# Side-chain changes in a minibinder for a DUF2732 family protein

The starting design is an 81-residue minibinder that lays two helices against a largely helical face of its target, a DUF2732 family protein.

Target sequence: MQEQNTAQQGMYSAHLAQAVSEAQRDTATRLSSQFDGLIAHISKSELNRTEIIELLGQESEKLHNSIFGRAG

Starting design: EEEERKEARALIELLSSKFKQLVEAVKEDLKGEEDTEGARNKLMASAKLMAQLFGVVGAQSGEEEVAREEIKSMKDAVETV

Backbone model:
Amino acid sequence: MQEQNTAQQGMYSAHLAQAVSEAQRDTATRLSSQFDGLIAHISKSELNRTEIIELLGQESEKLHNSIFGRAG
Amino acid sequence: EEEERKEARALIELLSSKFKQLVEAVKEDLKGEEDTEGARNKLMASAKLMAQLFGVVGAQSGEEEVAREEIKSMKDAVETV
């Protein structure tokens, strides 16, 4: 019987929690950059209504992928 | 524990602020347009995705009230489009 699994599970759990926190921070960094770029593009390009709607639709898909995970 | 909570709040508030800046940029670009419903609908779709993110982060960190407050604030901003 292995009682050492408890101590090793504790270290594994701490490692896993750190990895999850890093993924959340990475996601926030990517989203912040996406918003910054989108804001700058809209401000400089003076897009018309149709162009804005298309851009926002594309951004929504990128946002979904950034939040819900793409391994690639 | 308390550091994770502070980080979660900061992330929620930062992203909410950036989203509101995006809303303002769209409003300025569409200034004077009569039909803004399409853009408003797209922005609302993005706000709902951010709400899902804020809900998860808030629930994991104990910052549910901040998440709810910022979700409402983002949706309210979109309604001004």

The binder's first helix runs from a salt bridge with target Arg25, past target Phe35, to the loop around target Leu47. Its second helix returns across target Leu56 and Leu63 and reaches target Gln24. All structures and binding effects described here are computed predictions, not laboratory measurements.

Each step changes the reference, meaning the best binder so far, and is compared with it.

## Step 1: Val57 to Met

Val57, on the binder's second helix, has no steady contact with the target. With methionine in its place, computed binding goes up sharply, and this variant becomes the reference. Met57 rests against target Gln24, probably because its longer side chain spans a gap that valine cannot. Binder Gln60 trades its hydrogen bond to that residue for contact with target Val20, and binder Leu11 reaches target Arg25.

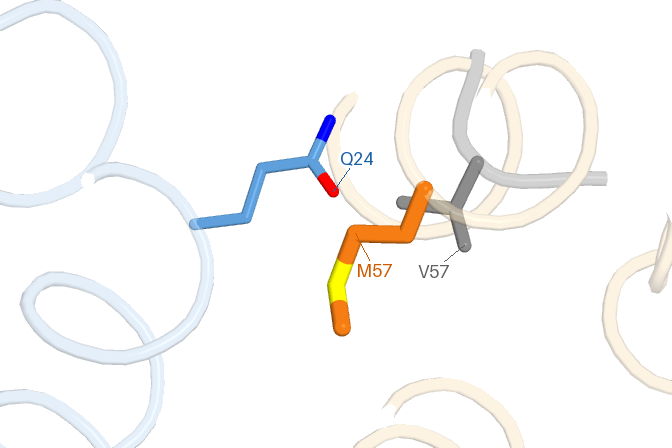
Val57 to Met beside target Gln24, with the old side chain gray, the new one orange and the target blue. The close-ups each come from a single predicted structure, whose polar contacts are dashed; the text follows the consensus of the predictions, so the two can differ.

## Step 2: Met50 to Trp

Binder Met50 sits among target Leu31, Phe35 and Leu63. The tryptophan variant is far inferior by the score. No reliable bound arrangement is predicted, which suggests that this hydrophobic site accommodates a flexible chain more readily than a rigid double ring.

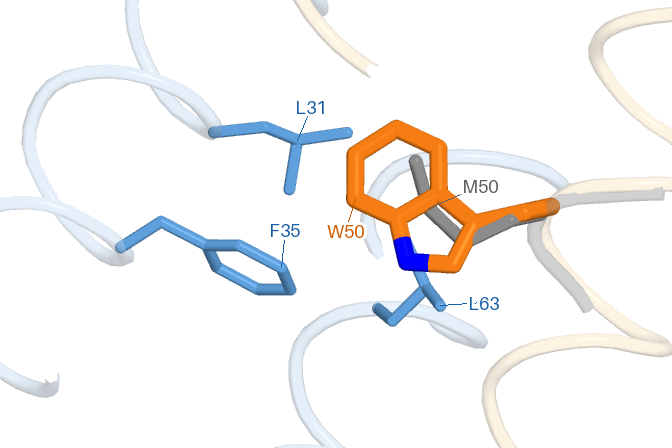
Met50 to Trp among target Leu31, Phe35 and Leu63.

## Step 3: Glu7 to Ala and Leu30 to Val

On the binder's first helix, Glu7 forms the salt bridge with target Arg25, and Leu30 lies against target Arg49. When both are shortened, computed binding goes down steeply, and the binder's placement becomes uncertain. Loss of the charge pair, the packing or both could be responsible.

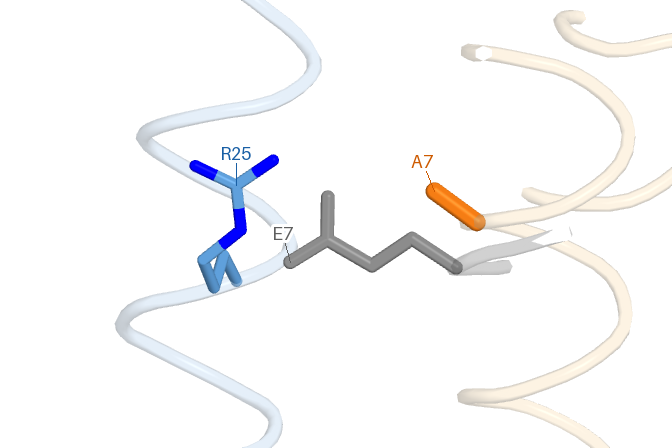
Glu7 to Ala beside target Arg25.

## Step 4: Leu43 to Ile

Binder Leu43 touches target Leu56 from the second helix. Isoleucine leaves computed binding about level, and the reference stands. Ile43 has no steady target contact, while small shifts elsewhere, including binder Val26 and Leu30 meeting target Ile52, may compensate.

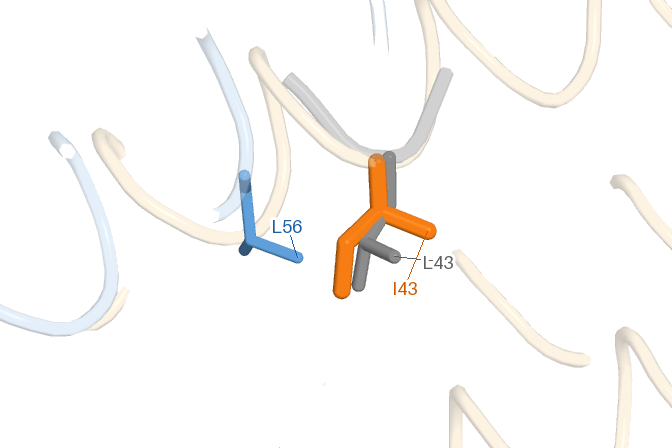
Leu43 to Ile near target Leu56.

## Step 5: Leu11 to Val and Leu15 to Ile

Binder Leu11 contacts target Arg25 and Ala28, and binder Leu15, a turn along, covers target Ala28, Leu31, Ser32 and Phe35. By the score, the double change is inferior by a wide margin. Val11 retains only target Ala28, and Ile15 only target Leu31. Both side chains branch close to the backbone and probably lack leucine's reach, though their separate costs are unknown.

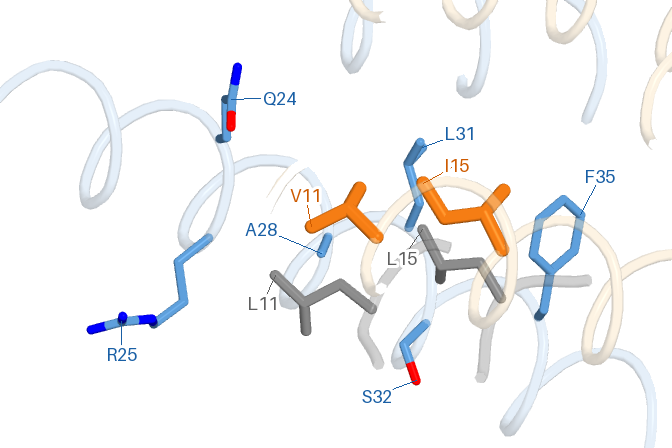
Leu11 to Val and Leu15 to Ile with target Arg25, Ala28, Leu31, Ser32 and Phe35.

## Step 6: Glu33 to Arg and Ala39 to Leu

Glu33, in a binder loop, forms a salt bridge with target Arg49, while binder Ala39 grazes target Ile52, Ile53 and Leu56. Computed binding goes far down with these changes, and no dependable complex emerges. Arg33 may repel target Arg49, and Leu39 may need more room than is available.

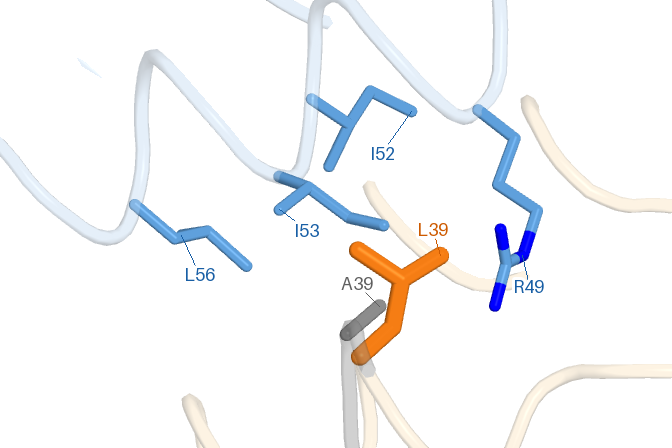
Ala39 to Leu near target Arg49, Ile52, Ile53 and Leu56.

## Step 7: Asp29 to Phe

Binder Asp29 touches target Ile42, Leu47 and Ile52 and hydrogen-bonds to the backbone of target Leu47. Phenylalanine here proves greatly inferior by the score. The ring keeps those neighbours and adds target Asn48, but cannot make the hydrogen bond. The target's loop appears to prefer a polar partner to extra hydrophobic bulk.

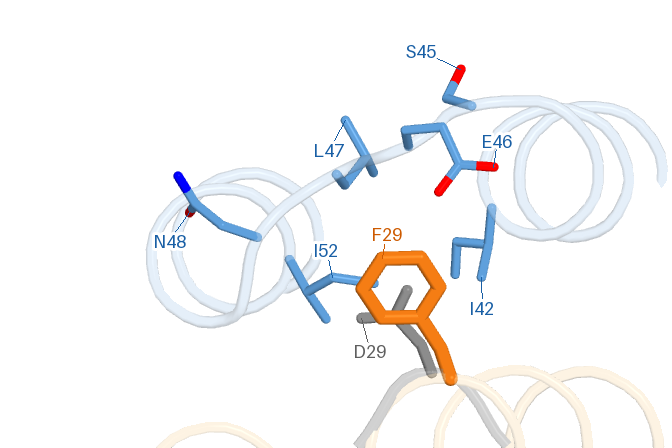
Asp29 to Phe with target Ile42, Leu47, Asn48 and Ile52.

## Step 8: Gln21 to Lys

Binder Gln21 only brushes target Ile39. With lysine, computed binding is essentially unchanged, so glutamine stays. Lys21 makes the same marginal contact, and its charge apparently finds no partner.

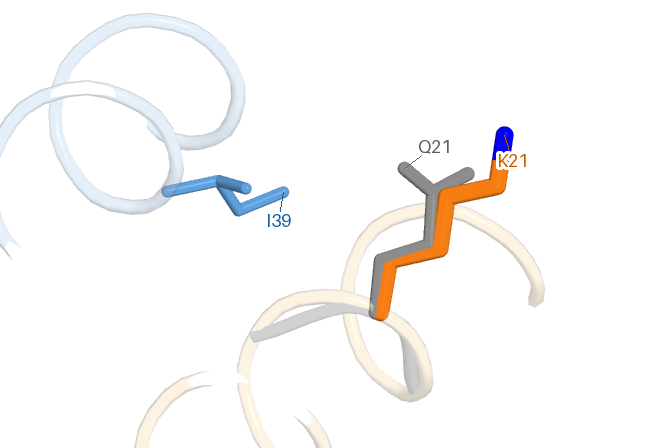
Gln21 to Lys near target Ile39.

## Step 9: Glu7 to Lys

This change reverses the charge of binder Glu7, the salt-bridge partner of target Arg25. Computed binding goes down. Lys7 places a positive charge near the arginine, probably turning attraction into repulsion. A new hydrogen bond from binder Glu4 to target Ser21 does not appear to cover the loss.

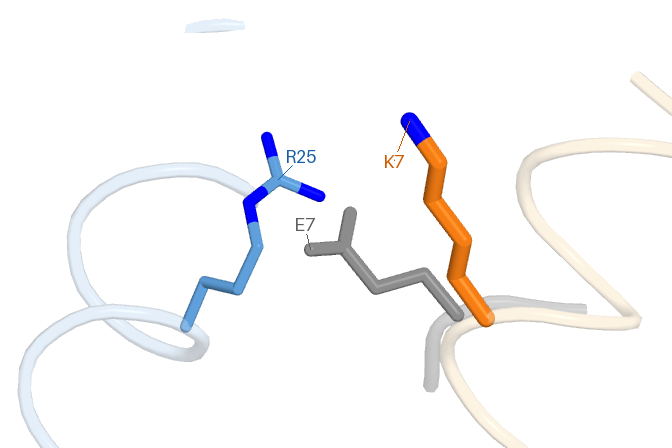
Glu7 to Lys beside target Arg25.

## Step 10: Ala45 to Thr and Ser46 to Trp

Both second-helix residues lightly touch target Ser60, and Ser46 also skims target Leu63. The variant is much inferior by the score. Thr45 remains marginal, whereas Trp46 presses against target Phe35, Leu38, Glu59, Ser60 and Leu63, and binder Met50 loses target Leu31. The ring may disturb the surrounding fit despite its new contacts, and threonine's modest helix propensity could also contribute.

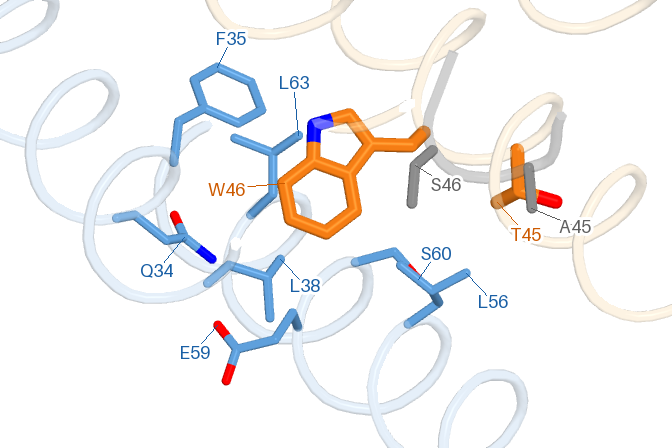
Ala45 to Thr and Ser46 to Trp with target Phe35, Leu38, Glu59, Ser60 and Leu63.

## Step 11: Glu4 to Leu and Asp29 to Lys

Binder Glu4 has only glancing contact with target Ala17, Gln18 and Ser21. At the other end of the first helix, Asp29 hydrogen-bonds to the backbone of target Leu47. With both replaced, computed binding goes up, and the pair enters the reference.

Leu4 settles against target Ala17, Val20 and Ser21. Lys29 gives up target Leu47, touches target Ile42, Ser43 and Ile52, and hydrogen-bonds to the backbone of target Ser43 and Ser45. Binder Gln60 also regains its bond to target Gln24. Added hydrophobic contact and lysine's ability to donate hydrogen bonds to backbone carbonyls are both plausible causes.

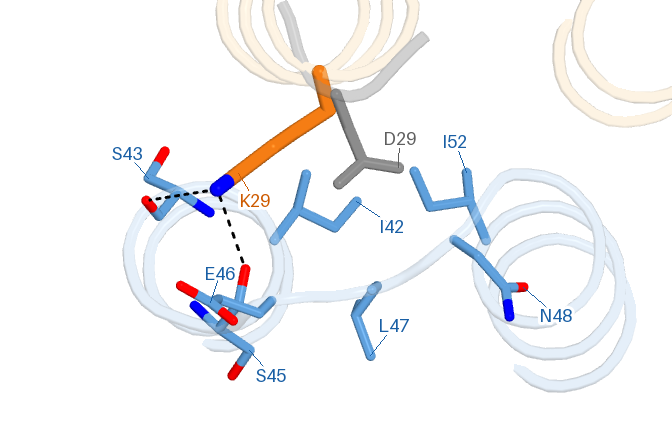
Asp29 to Lys with target Ile42, Ser43, Ser45, Leu47 and Ile52.

## Step 12: Lys42 to Arg

Binder Lys42 lies across target Ile53, Leu56 and Gly57. Arginine is roughly equivalent by the score and is not adopted. It covers the same residues, suggesting that either long, positively charged chain can serve here.

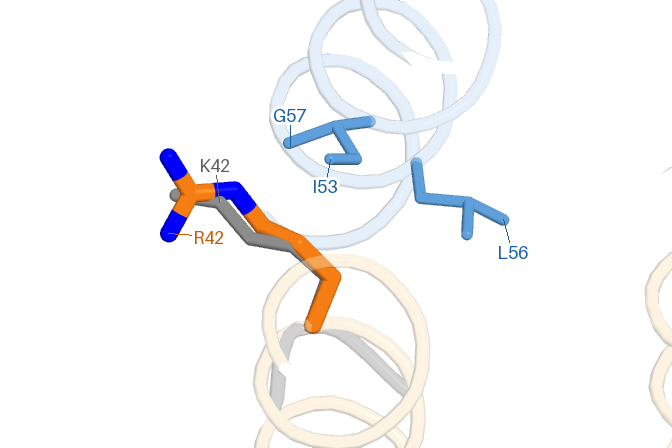
Lys42 to Arg beside target Ile53, Leu56 and Gly57.

## Step 13: Ala8 to His and Lys42 to Glu

Binder Ala8 just reaches target Gln24, and binder Lys42 spans target Ile53, Leu56 and Gly57. Together the changes give a design inferior by the score. His8 makes only faint contacts, and Glu42 loses target Ile53. Binder Leu11 and Gln60 also lose interactions with target Gln24, as does binder Met50 with target Leu63. The shorter acidic chain, a disturbance around the histidine, or both may explain the decline.

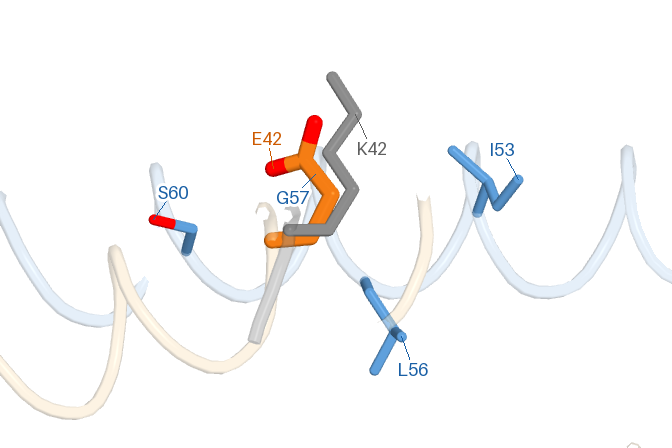
Lys42 to Glu with target Ile53, Leu56, Gly57 and Ser60.

## Step 14: Lys29 to Phe and Lys42 to Tyr

Aromatic rings replace two binder lysines: Lys29, bonded to the backbone of target Ser43 and Ser45, and Lys42, resting on target Ile53, Leu56 and Gly57. Computed binding goes down heavily. Tyr42 keeps the old partners, while Phe29 touches target Ile42, Leu47, Asn48 and Ile52 without hydrogen bonding. Step 7 makes phenylalanine the likelier cause, although tyrosine is not tested alone.

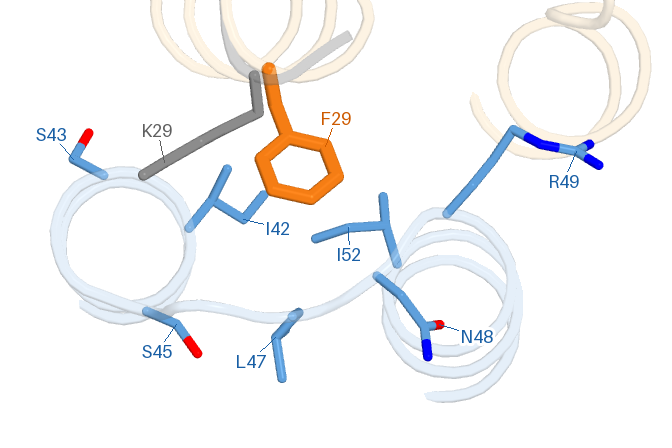
Lys29 to Phe with target Ile42, Ser43, Ser45, Leu47, Asn48 and Ile52.

## Step 15: Leu22 to Thr and Gln60 to Leu

Binder Leu22 contacts target Phe35, Leu38 and Ile39, while binder Gln60 touches target Val20 and hydrogen-bonds to target Gln24. Computed binding holds about steady, and neither change is kept. Thr22 retains only target Leu38, and Leu60 stays on target Val20. New interactions may offset the losses: binder Ala25 meets target Ile42, and binder Ser61 takes over the bond to target Gln24.

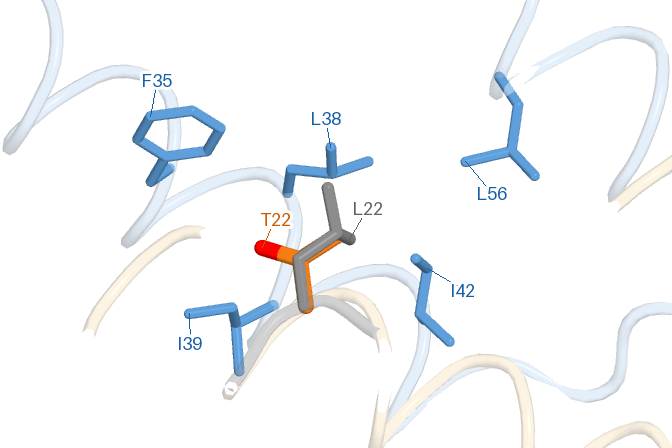
Leu22 to Thr with target Phe35, Leu38, Ile39 and Ile42.

## Step 16: Glu24 to Lys

Binder Glu24, on the first helix, makes no lasting target contact. Reversing its charge gives a near tie by the score, leaving the reference in place. Lys24 is equally unengaged, which probably explains the indifference.

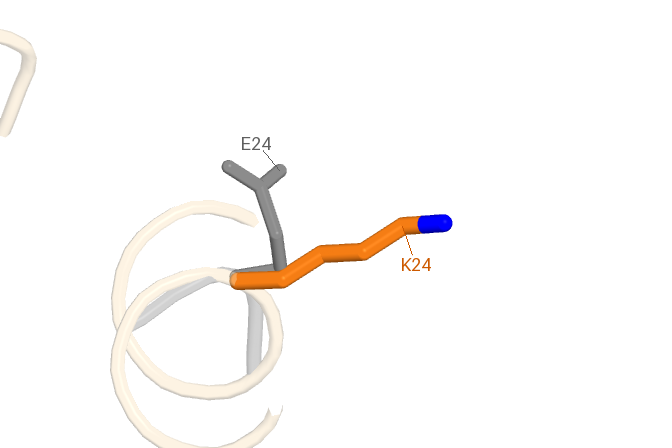
Glu24 to Lys, with no target residue near enough to be drawn.

## Step 17: Glu1 to Ser and Leu22 to Val

Glu1, at the binder's tip, has no steady target partner, and binder Leu22 sits against target Phe35, Leu38 and Ile39. This variant is superior by the score and becomes the reference. Ser1 grazes target Ala17, and Val22 preserves leucine's partners. Binder Lys18 gains a hydrogen bond to target Ser32, while binder Gln21 and Ala25 meet target Ile39 and Ile42, respectively. A smaller, still hydrophobic residue at position 22 may let the helix sit closer, but a contribution from Ser1 cannot be excluded.

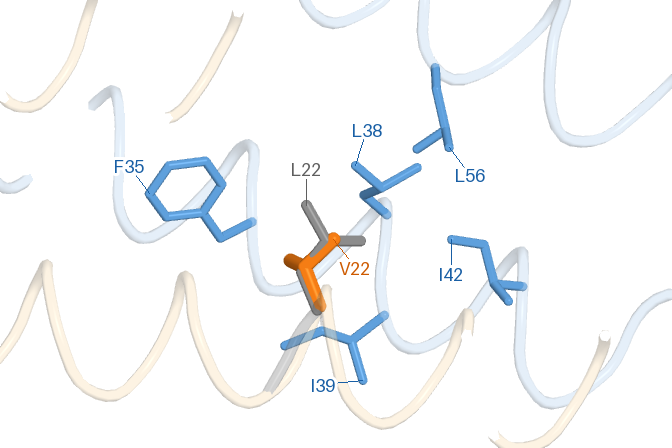
Leu22 to Val with target Phe35, Leu38, Ile39 and Ile42.

## The final design

The design from step 17 is the best overall, far superior to the start by the score, and its interface is confidently predicted. It carries Glu1 to Ser, Glu4 to Leu, Leu22 to Val, Asp29 to Lys and Val57 to Met.

Final sequence: SEELRKEARALIELLSSKFKQVVEAVKEKLKGEEDTEGARNKLMASAKLMAQLFGVMGAQSGEEEVAREEIKSMKDAVETV

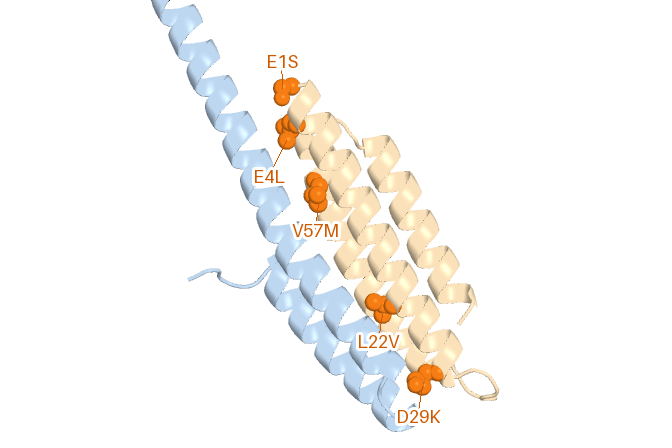
The final complex, with the target pale blue, the binder pale orange and side chains that differ from the start as orange spheres.

## What the target wants from a binder

The predictions favor a closely fitted hydrophobic core. Binder Leu11, Leu15, Phe19, Val22 and Met50 cover the target from Ala28 to Ile39, while binder Val26, Lys42 and Leu49 extend the interface over target Leu56 and Leu63. Leucines are preferred as a pair at binder positions 11 and 15, and lysine or arginine suits position 42. Methionine at 57, reaching target Gln24, gives the only gain traceable to a single change. Leucine at 4 and valine at 22 are each favored in combination with another change.

Around this core, the predictions favor matched polar groups: an acidic residue at binder position 7 facing target Arg25, and a side chain at binder position 29 that hydrogen-bonds to the target's loop backbone. Binder Lys18 pairs with target Asp36, though it is never varied.

The predictions disfavor positive charge at binder position 7, phenylalanine at 29 and tryptophan at 50. Paired changes also caution against bulk at 39 and 46 and arginine at 33. Additional contacts alone do not ensure higher computed binding, particularly when a large ring takes the place of a hydrogen-bonding side chain.